# An antibody interface with IscX

The target is the Fe-S cluster assembly protein IscX from Anaerolineae: MSHQPDCEPLTWEGTHALALALHEAHPQVNLDEVSLEQLRQWVLALPCFVDDPALAHEGLLMAVLREWLEIVLEEAVSR

The starting binder is an antibody Fv: VH: QVQLVQSGGGLVKPGGSLRLSCAASGFTKSSYLMSWIRQAPGKGLEWVSDILGSGWLKEYADFVKGRLTISRDNVKNSMYLHMNSLRVEDTAVYYCARFGVGIDVWGQGTLVTVSA VL: EIVMTQSPGTLSLSPGETATLSCRASQMVGDYGLAWYQQRRGQAPRLLIYGASKRDTDTPDRFRGSGSGTDFILTISRLEPEDFAVYYCQYHRGGIMTFGQGTKLEIK

Backbone model:
Amino acid sequence: MSHQPDCEPLTWEGTHALALALHEAHPQVNLDEVSLEQLRQWVLALPCFVDDPALAHEGLLMAVLREWLEIVLEEAVSR
Amino acid sequence: QVQLVQSGGGLVKPGGSLRLSCAASGFTKSSYLMSWIRQAPGKGLEWVSDILGSGWLKEYADFVKGRLTISRDNVKNSMYLHMNSLRVEDTAVYYCARFGVGIDVWGQGTLVTVSA
Amino acid sequence: EIVMTQSPGTLSLSPGETATLSCRASQMVGDYGLAWYQQRRGQAPRLLIYGASKRDTDTPDRFRGSGSGTDFILTISRLEPEDFAVYYCQYHRGGIMTFGQGTKLEIK
Repeated sequence: MSHQPDCEPLTWEGTHALALALHEAHPQVNLDEVSLEQLRQWVLALPCFVDDPALAHEGLLMAVLREWLEIVLEEAVSR
Repeated sequence: QVQLVQSGGGLVKPGGSLRLSCAASGFTKSSYLMSWIRQAPGKGLEWVSDILGSGWLKEYADFVKGRLTISRDNVKNSMYLHMNSLRVEDTAVYYCARFGVGIDVWGQGTLVTVSA
Repeated sequence: EIVMTQSPGTLSLSPGETATLSCRASQMVGDYGLAWYQQRRGQAPRLLIYGASKRDTDTPDRFRGSGSGTDFILTISRLEPEDFAVYYCQYHRGGIMTFGQGTKLEIK
């Protein structure tokens, strides 16, 4: 009997779910300082990430960044 | 403390090009969009483009159609609007702006006049 | 594509009165992205309200934002001479901004 992570599997196509996981892992992020390569490294380090690292193209990373920016901006307003 | 200082406007003929500049100072470390917003004489505000400070994320209004491009220079802490194939309807005051919770910092505005 | 529609186009009032300005979104929008701006003649716009109802630091408390979903209201109580200006609502999401066409608040 294998133990499964206590979280929903994360894939490149789930850009909003990736952004939520990234924000939970990096709640103090300044997106002005995040490169796409740093973003890629952080996605690959997520415990629930189960997708192929080789599929990370620039368009997917930009979509994840866009979703993360939305979370950060909404959080700023809510404070 | 936070200031946006603009330059680079002027008179140009249809089909011409200009580069607008926006120098930022006094920013604290946080996640902001930088924006271009324009206003034709006697008309309302119209969003043109945004860029994330890192430069990796850019958005454009549909009317831009590849004629206007946004860019930044990290060393100079500056943002640019590269304007090409200009049309008479692009005549406006162009504002650079910072967007956080809303547009909380505005540049002074730069007039671009496109006229034969 | 979201369209922000403001009404009325022009509102004529006297100092001391209360102004009610409407902004309607073409579909449901999140309150966090809804802002109001004031533009006095010859000046750059300034932020008044963000998050639909939160006043920016320098905004007098006679300015009140309300509403949600598709219908948003800016109420200006006890109008002062400096309040006679053009007002814009604006929605932002995902790096995309859309302004309403403006409401001109004029004296008389």

The site is largely helical. The heavy chain meets target Leu31 to Leu36, and both chains contact a helix bearing hydrophobic Leu65, Leu69, Leu73 and Val77 beside charged Arg66 and Glu70. All structures and binding effects here come from computation, not measurement.

Numbering is sequential along each chain, and residues without a heavy-chain or light-chain label belong to the target. Each candidate is built on and compared with the incumbent, the best design so far.

## Around Glu70 and Val77

The first candidate has valine in place of both light-chain Tyr32 and light-chain Gly51. The tyrosine hydrogen-bonds to Glu70 and lies against Glu74 and Val77, while the glycine grazes Val77. With these replacements, contact should weaken greatly. No reliable binding arrangement emerges, so contacts cannot explain the loss.

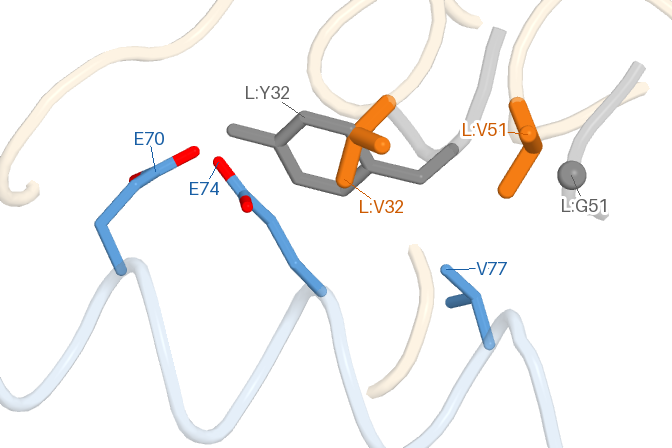
Valines in place of light-chain Tyr32 and light-chain Gly51, with old side chains gray, new ones orange, and target Glu70, Glu74 and Val77 blue. Only one of the repeated predictions is pictured each time, with dashes for its possible hydrogen bonds; the discussion ignores those that don't recur across predictions.

Next come leucine in place of heavy-chain Tyr32, which hardly reaches Asp32, and lysine in place of light-chain Gly94, whose backbone bonds to Glu70. The change increases predicted affinity and is kept. The leucine meets Leu69, while the lysine preserves the backbone bond and adds a salt bridge to Glu67. Either gain may outweigh a lost hydrogen bond between heavy-chain Ser31 and Leu31.

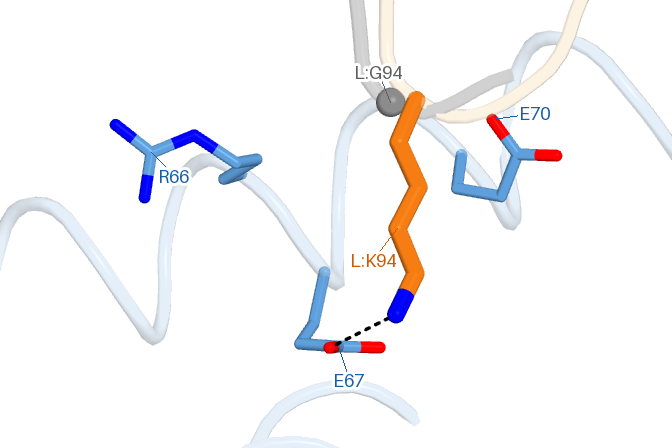
Lysine in place of light-chain Gly94, with target Arg66, Glu67 and Glu70.

Methionine in place of heavy-chain Ser54, which touches Asp32, accompanies glycine in place of light-chain Tyr50, which rests on Val77. Swapped into the incumbent, they impair modelled binding. Methionine reaches Glu33 and Ser35, but Val77 loses both the ring and its hydrogen bond from light-chain Lys54, plausibly the greater cost.

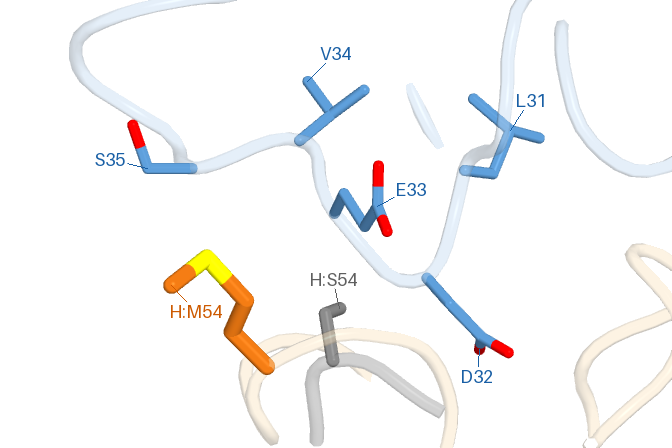
Methionine in place of heavy-chain Ser54, with target Leu31 through Ser35.

## The hydrophobic surface from Met62 to Leu73

The following candidate carries tyrosine in place of heavy-chain Leu57, which contacts Met62, Leu65 and Arg66, and lysine in place of light-chain Gly30, which has no stable contact. Binding should strengthen, and this becomes the incumbent. The tyrosine extends to Leu69, and heavy-chain Ser54 and heavy-chain Trp56 gain hydrogen bonds to the Val34 backbone. The lysine finds no steady partner, making the ring the likelier contributor, though it is not tested alone.

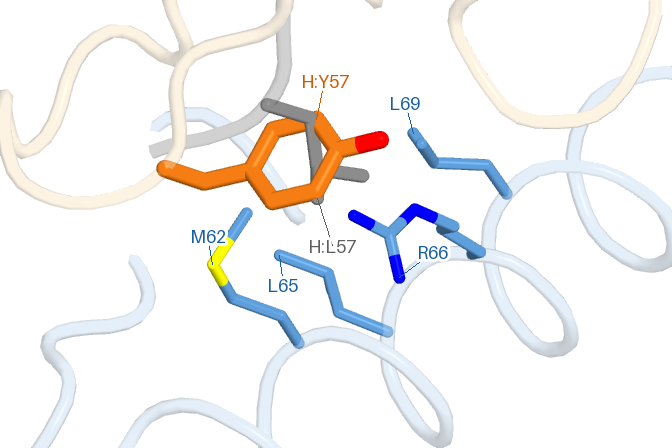
Tyrosine in place of heavy-chain Leu57, with target Met62, Leu65, Arg66 and Leu69.

Proline in place of heavy-chain Ser30, which lacks a lasting contact, is paired with tyrosine in place of light-chain His92, which touches Leu73. The pair increases computed affinity and is carried forward. Proline meets Asn30, and tyrosine stays on Leu73. A stiffer loop or a larger ring against the leucine could account for the gain.

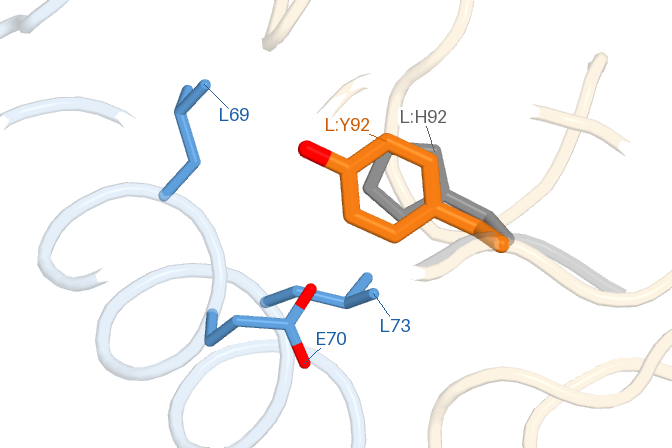
Tyrosine in place of light-chain His92, with target Leu69, Glu70 and Leu73.

## The second heavy-chain loop and its neighbours

Asparagine in place of heavy-chain Gly53, whose backbone bonds to Asp32, comes with threonine in place of heavy-chain Tyr57, which spans Met62, Leu65, Arg66 and Leu69. Together they severely impair predicted binding. Asparagine also bonds to Asp32, but threonine retains only Arg66, and neighbouring loop residues lose contacts with Leu31 and Asp32. Both reduced hydrophobic cover and a displaced loop may contribute.

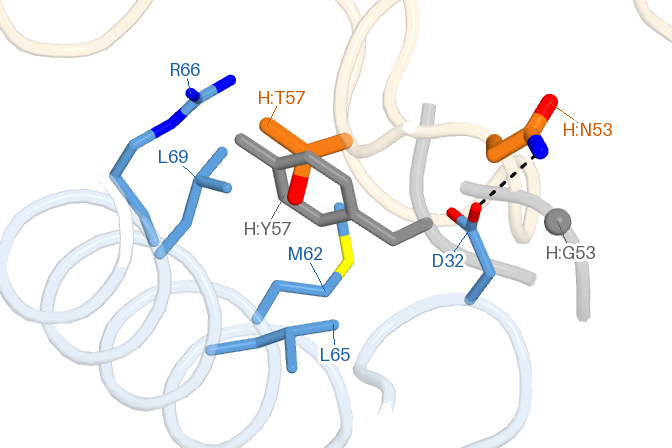
Threonine in place of heavy-chain Tyr57 and asparagine in place of heavy-chain Gly53, with target Asp32, Met62, Leu65, Arg66 and Leu69.

Another candidate puts serine in place of the same heavy-chain Tyr57 and tryptophan in place of light-chain Arg93, now only brushing Glu70. When both are applied, contact should weaken. Serine hydrogen-bonds to Arg66 and tryptophan lies against Glu70, but these gains apparently cannot repay the loss of the tyrosine's nonpolar contacts.

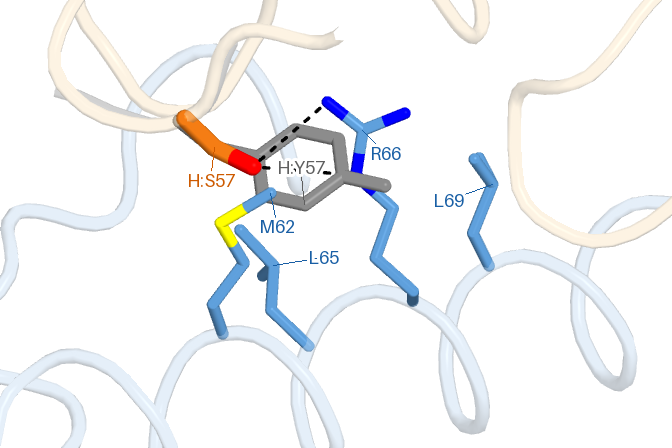
Serine in place of heavy-chain Tyr57, with target Met62, Leu65, Arg66 and Leu69.

Leucine in place of heavy-chain Trp56 is combined with glutamate in place of light-chain Lys54. The tryptophan bonds to the Val34 backbone and touches Ser35, Leu36, Leu39, Glu58, Met62 and Leu65; the lysine bonds to the Val77 backbone. The change sharply decreases expected affinity. Leucine keeps only Leu36, Met62 and Leu65, and glutamate disengages. Neither new side chain can donate a hydrogen bond, which probably compounds the reduced packing.

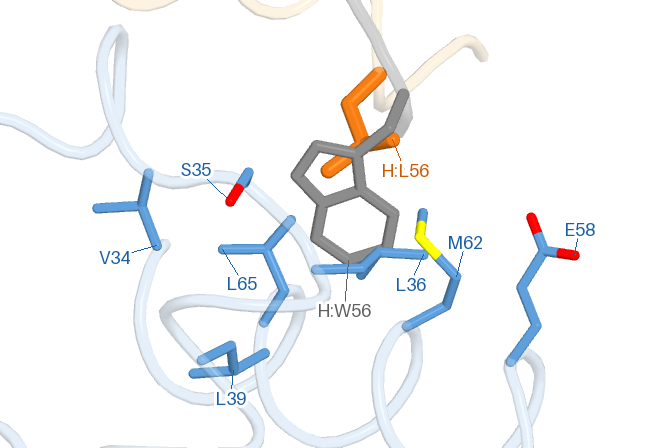
Leucine in place of heavy-chain Trp56, with target Val34, Leu36, Leu39, Met62 and Leu65.

Histidine in place of heavy-chain Leu52, which sits against Leu31 and Asp32, joins methionine in place of heavy-chain Val101, which contacts Ala76 and Val77. In the incumbent, they impair modelled binding. Histidine bonds to the Leu31 backbone and reaches Leu65 and Leu69, while methionine adds Leu73. These richer contacts leave the result unexplained, although heavy-chain Gly53 loses its bond to Asp32 and burying a polar ring may be costly.

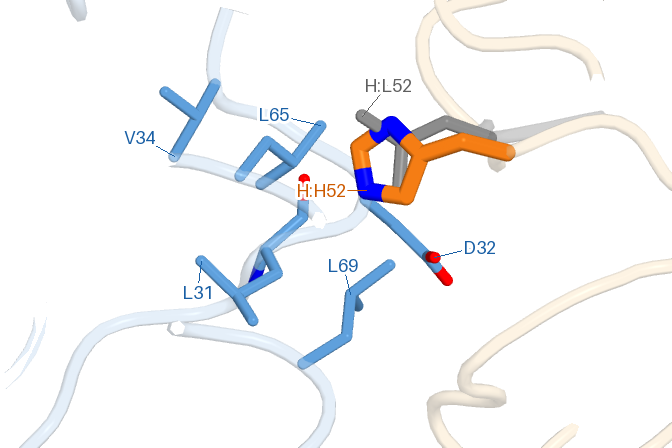
Histidine in place of heavy-chain Leu52, with target Leu31, Asp32, Leu65 and Leu69.

## Aromatic contacts across both chains

The next candidate has glutamate in place of light-chain Gly33, which skims Leu73, and asparagine in place of light-chain Tyr92, which presses against it. Contact with the target should weaken markedly. Asparagine scarcely reaches Leu73, and the glutamate lies near Glu70, suggesting charge repulsion on top of lost packing.

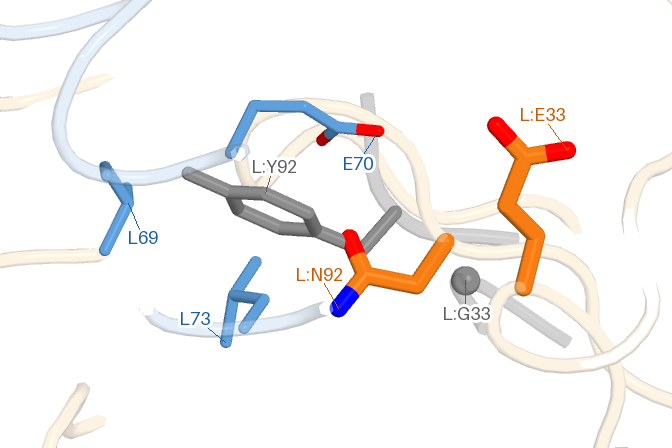
Asparagine in place of light-chain Tyr92 and glutamate in place of light-chain Gly33, with target Leu69, Glu70 and Leu73.

Tyrosine in place of heavy-chain Leu52, the neighbour of Leu31 and Asp32, is tried with glutamate in place of light-chain Tyr50, on Val77. This greatly decreases predicted affinity. The new tyrosine merely grazes Leu69, glutamate holds no stable contact, and heavy-chain Gly53 releases Asp32. The ring may fit the loop poorly, and a carboxylate is an unlikely partner for valine.

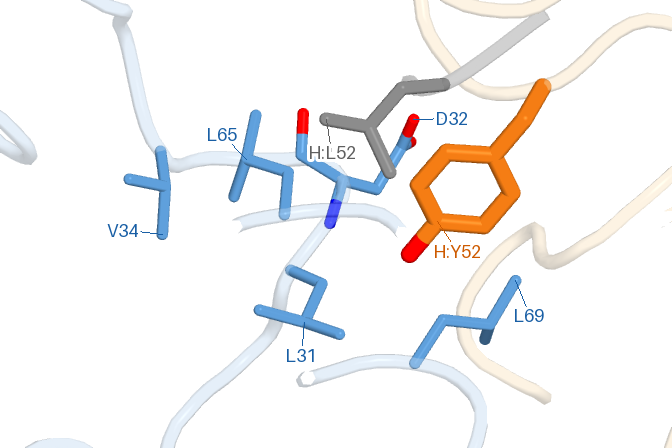
Tyrosine in place of heavy-chain Leu52, with target Leu31, Asp32, Leu65 and Leu69.

Phenylalanine then stands in place of both heavy-chain Trp56, with its broad packing and Val34 bond, and light-chain Tyr32, which bonds to Glu70. The swap impairs computed binding. The heavy-chain ring touches only Ser35 and Leu36, whereas the light-chain ring keeps its packing. Both hydrogen bonds vanish, so aromatic character alone seems insufficient in at least one position.

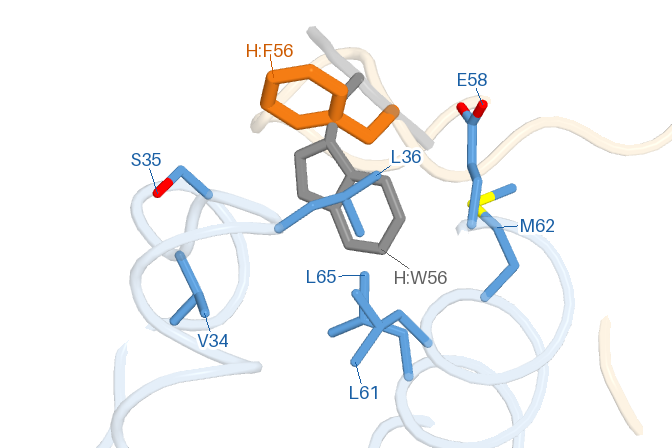
Phenylalanine in place of heavy-chain Trp56, with target Val34, Ser35, Leu36, Met62 and Leu65.

Valine in place of heavy-chain Leu32, now against Leu69, Val72 and Leu73, accompanies phenylalanine in place of heavy-chain Tyr57, which stretches from Met62 to Leu69. With both applied, binding should weaken. Valine only brushes Asp32, and phenylalanine keeps Met62, Leu65 and Arg66 but misses Leu69. Shorter reach at either position could be responsible.

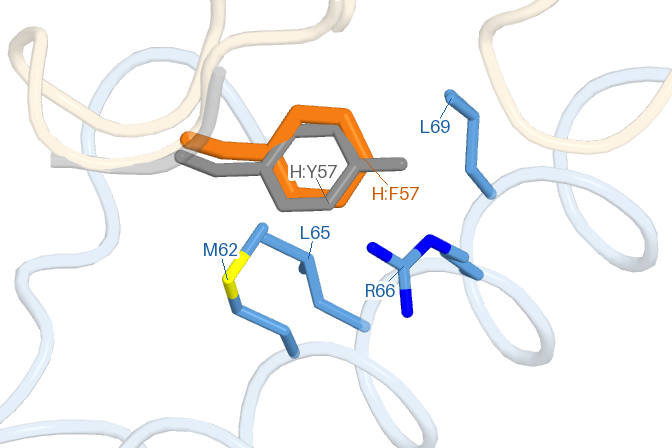
Phenylalanine in place of heavy-chain Tyr57, with target Met62, Leu65, Arg66 and Leu69.

Leucine in place of light-chain Tyr50 and methionine in place of light-chain Gly51 alter a firm and a marginal contact with Val77, respectively. They strongly decrease expected affinity, and the complex cannot be modelled with confidence. Both candidates that enlarge this glycine end this way, hinting at limited room, although each also removes a tyrosine.

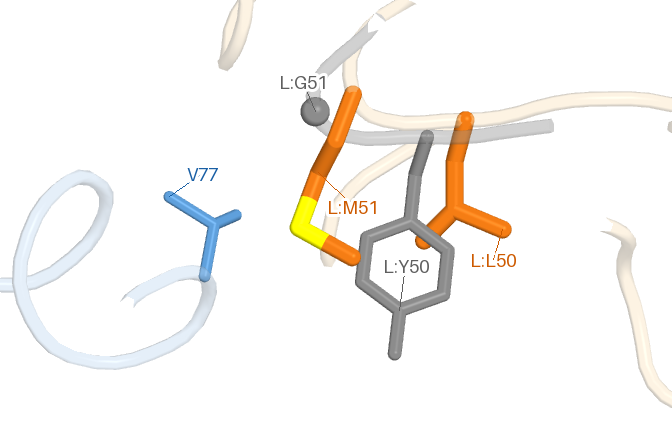
Methionine in place of light-chain Gly51 and leucine in place of light-chain Tyr50, with target Val77.

Threonine in place of heavy-chain Ser31, lightly touching Asn30 and Asp32, is paired with asparagine in place of light-chain Tyr92, on Leu73. Introduced into the incumbent, they severely impair predicted binding. Threonine's backbone bonds to Asp32, but asparagine nearly loses Leu73. A large loss with two different partners casts suspicion on the asparagine.

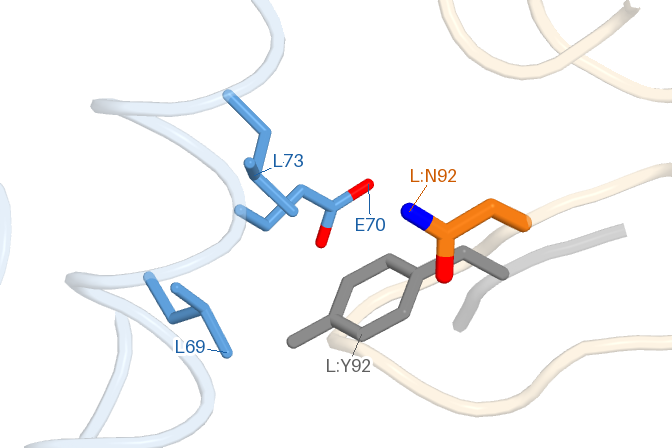
Asparagine in place of light-chain Tyr92, with target Leu69, Glu70 and Leu73.

Leucine in place of heavy-chain Tyr57 and histidine in place of light-chain Tyr92 restore starting residues where the rings cover the surface from Met62 to Leu73. Contact should weaken greatly. Leucine holds only Met62 and Arg66, and histidine just skirts Glu70 and Leu73. This supports the joint value of the tyrosines, probably as hydrophobic cover, without separating their contributions.

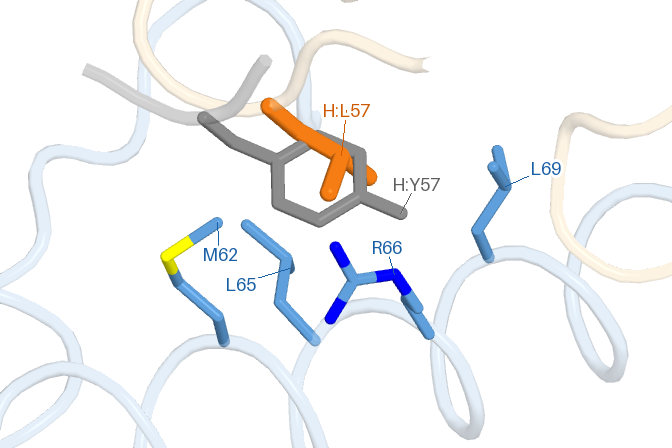
Leucine in place of heavy-chain Tyr57, with target Met62, Leu65, Arg66 and Leu69.

Tyrosine in place of heavy-chain Ser54 and methionine in place of heavy-chain Trp56 change two residues that bond to the Val34 backbone. The replacements sharply decrease modelled affinity. Tyrosine lies along Glu33, Val34 and Ser35, while methionine touches only Leu36. Losing both bonds and the broad indole surface is the likely cause.

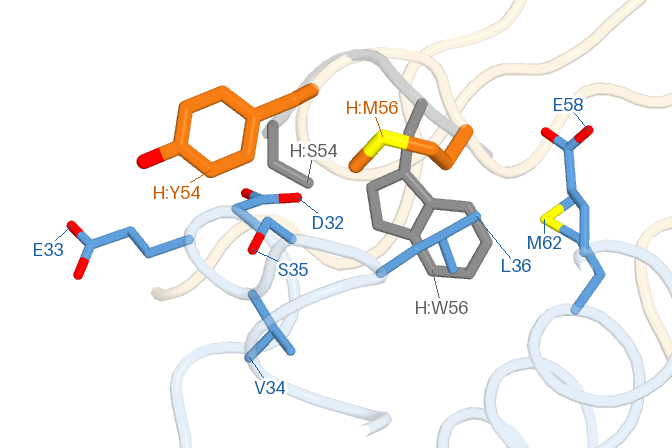
Methionine in place of heavy-chain Trp56 and tyrosine in place of heavy-chain Ser54, with target Asp32 through Leu36, Glu58 and Met62.

## The interface as a whole

The best design overall is the fifth candidate: VH: QVQLVQSGGGLVKPGGSLRLSCAASGFTKPSLLMSWIRQAPGKGLEWVSDILGSGWYKEYADFVKGRLTISRDNVKNSMYLHMNSLRVEDTAVYYCARFGVGIDVWGQGTLVTVSA VL: EIVMTQSPGTLSLSPGETATLSCRASQMVKDYGLAWYQQRRGQAPRLLIYGASKRDTDTPDRFRGSGSGTDFILTISRLEPEDFAVYYCQYYRKGIMTFGQGTKLEIK

It carries heavy-chain Pro30, heavy-chain Leu32 and heavy-chain Tyr57, together with light-chain Lys30, light-chain Tyr92 and light-chain Lys94. Its predicted binding is far better than the starting design's, and its interface is modelled confidently.

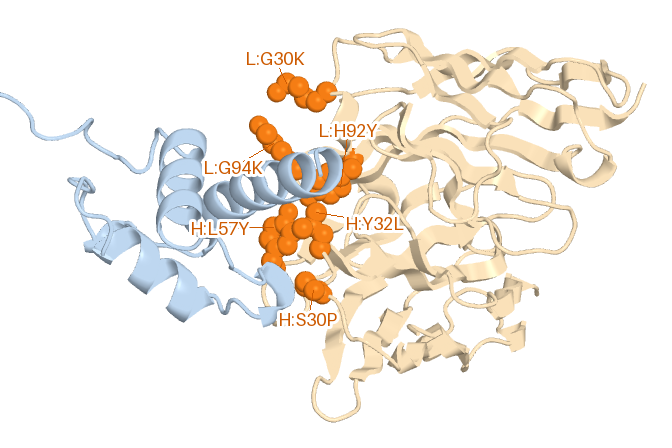
The whole final complex, with the target pale blue, the binder pale orange and side chains that differ from the start as orange spheres.

The predictions favor broad cover of the target's hydrophobic surface, edged with hydrogen bonds, though paired replacements leave individual preferences as inferences. On the heavy chain, this means tryptophan at 56 to combine packing with a bond to Val34, tyrosine at 57 to span Met62 to Leu69, and leucine at 32 to reach Leu69, Val72 and Leu73. Leucine, glycine and serine at heavy-chain positions 52 to 54 suit the close approach to Leu31, Asp32 and Val34.

On the light chain, the predictions favor tyrosines at 32, 50 and 92 around Leu73 and Val77, a hydrogen-bond donor at 54, and lysine at 94 beside acidic Glu67 and Glu70. They disfavor shrinking these aromatic residues on either chain, enlarging heavy-chain Gly53 or light-chain Gly51, and placing acidic side chains near Glu70 or Val77.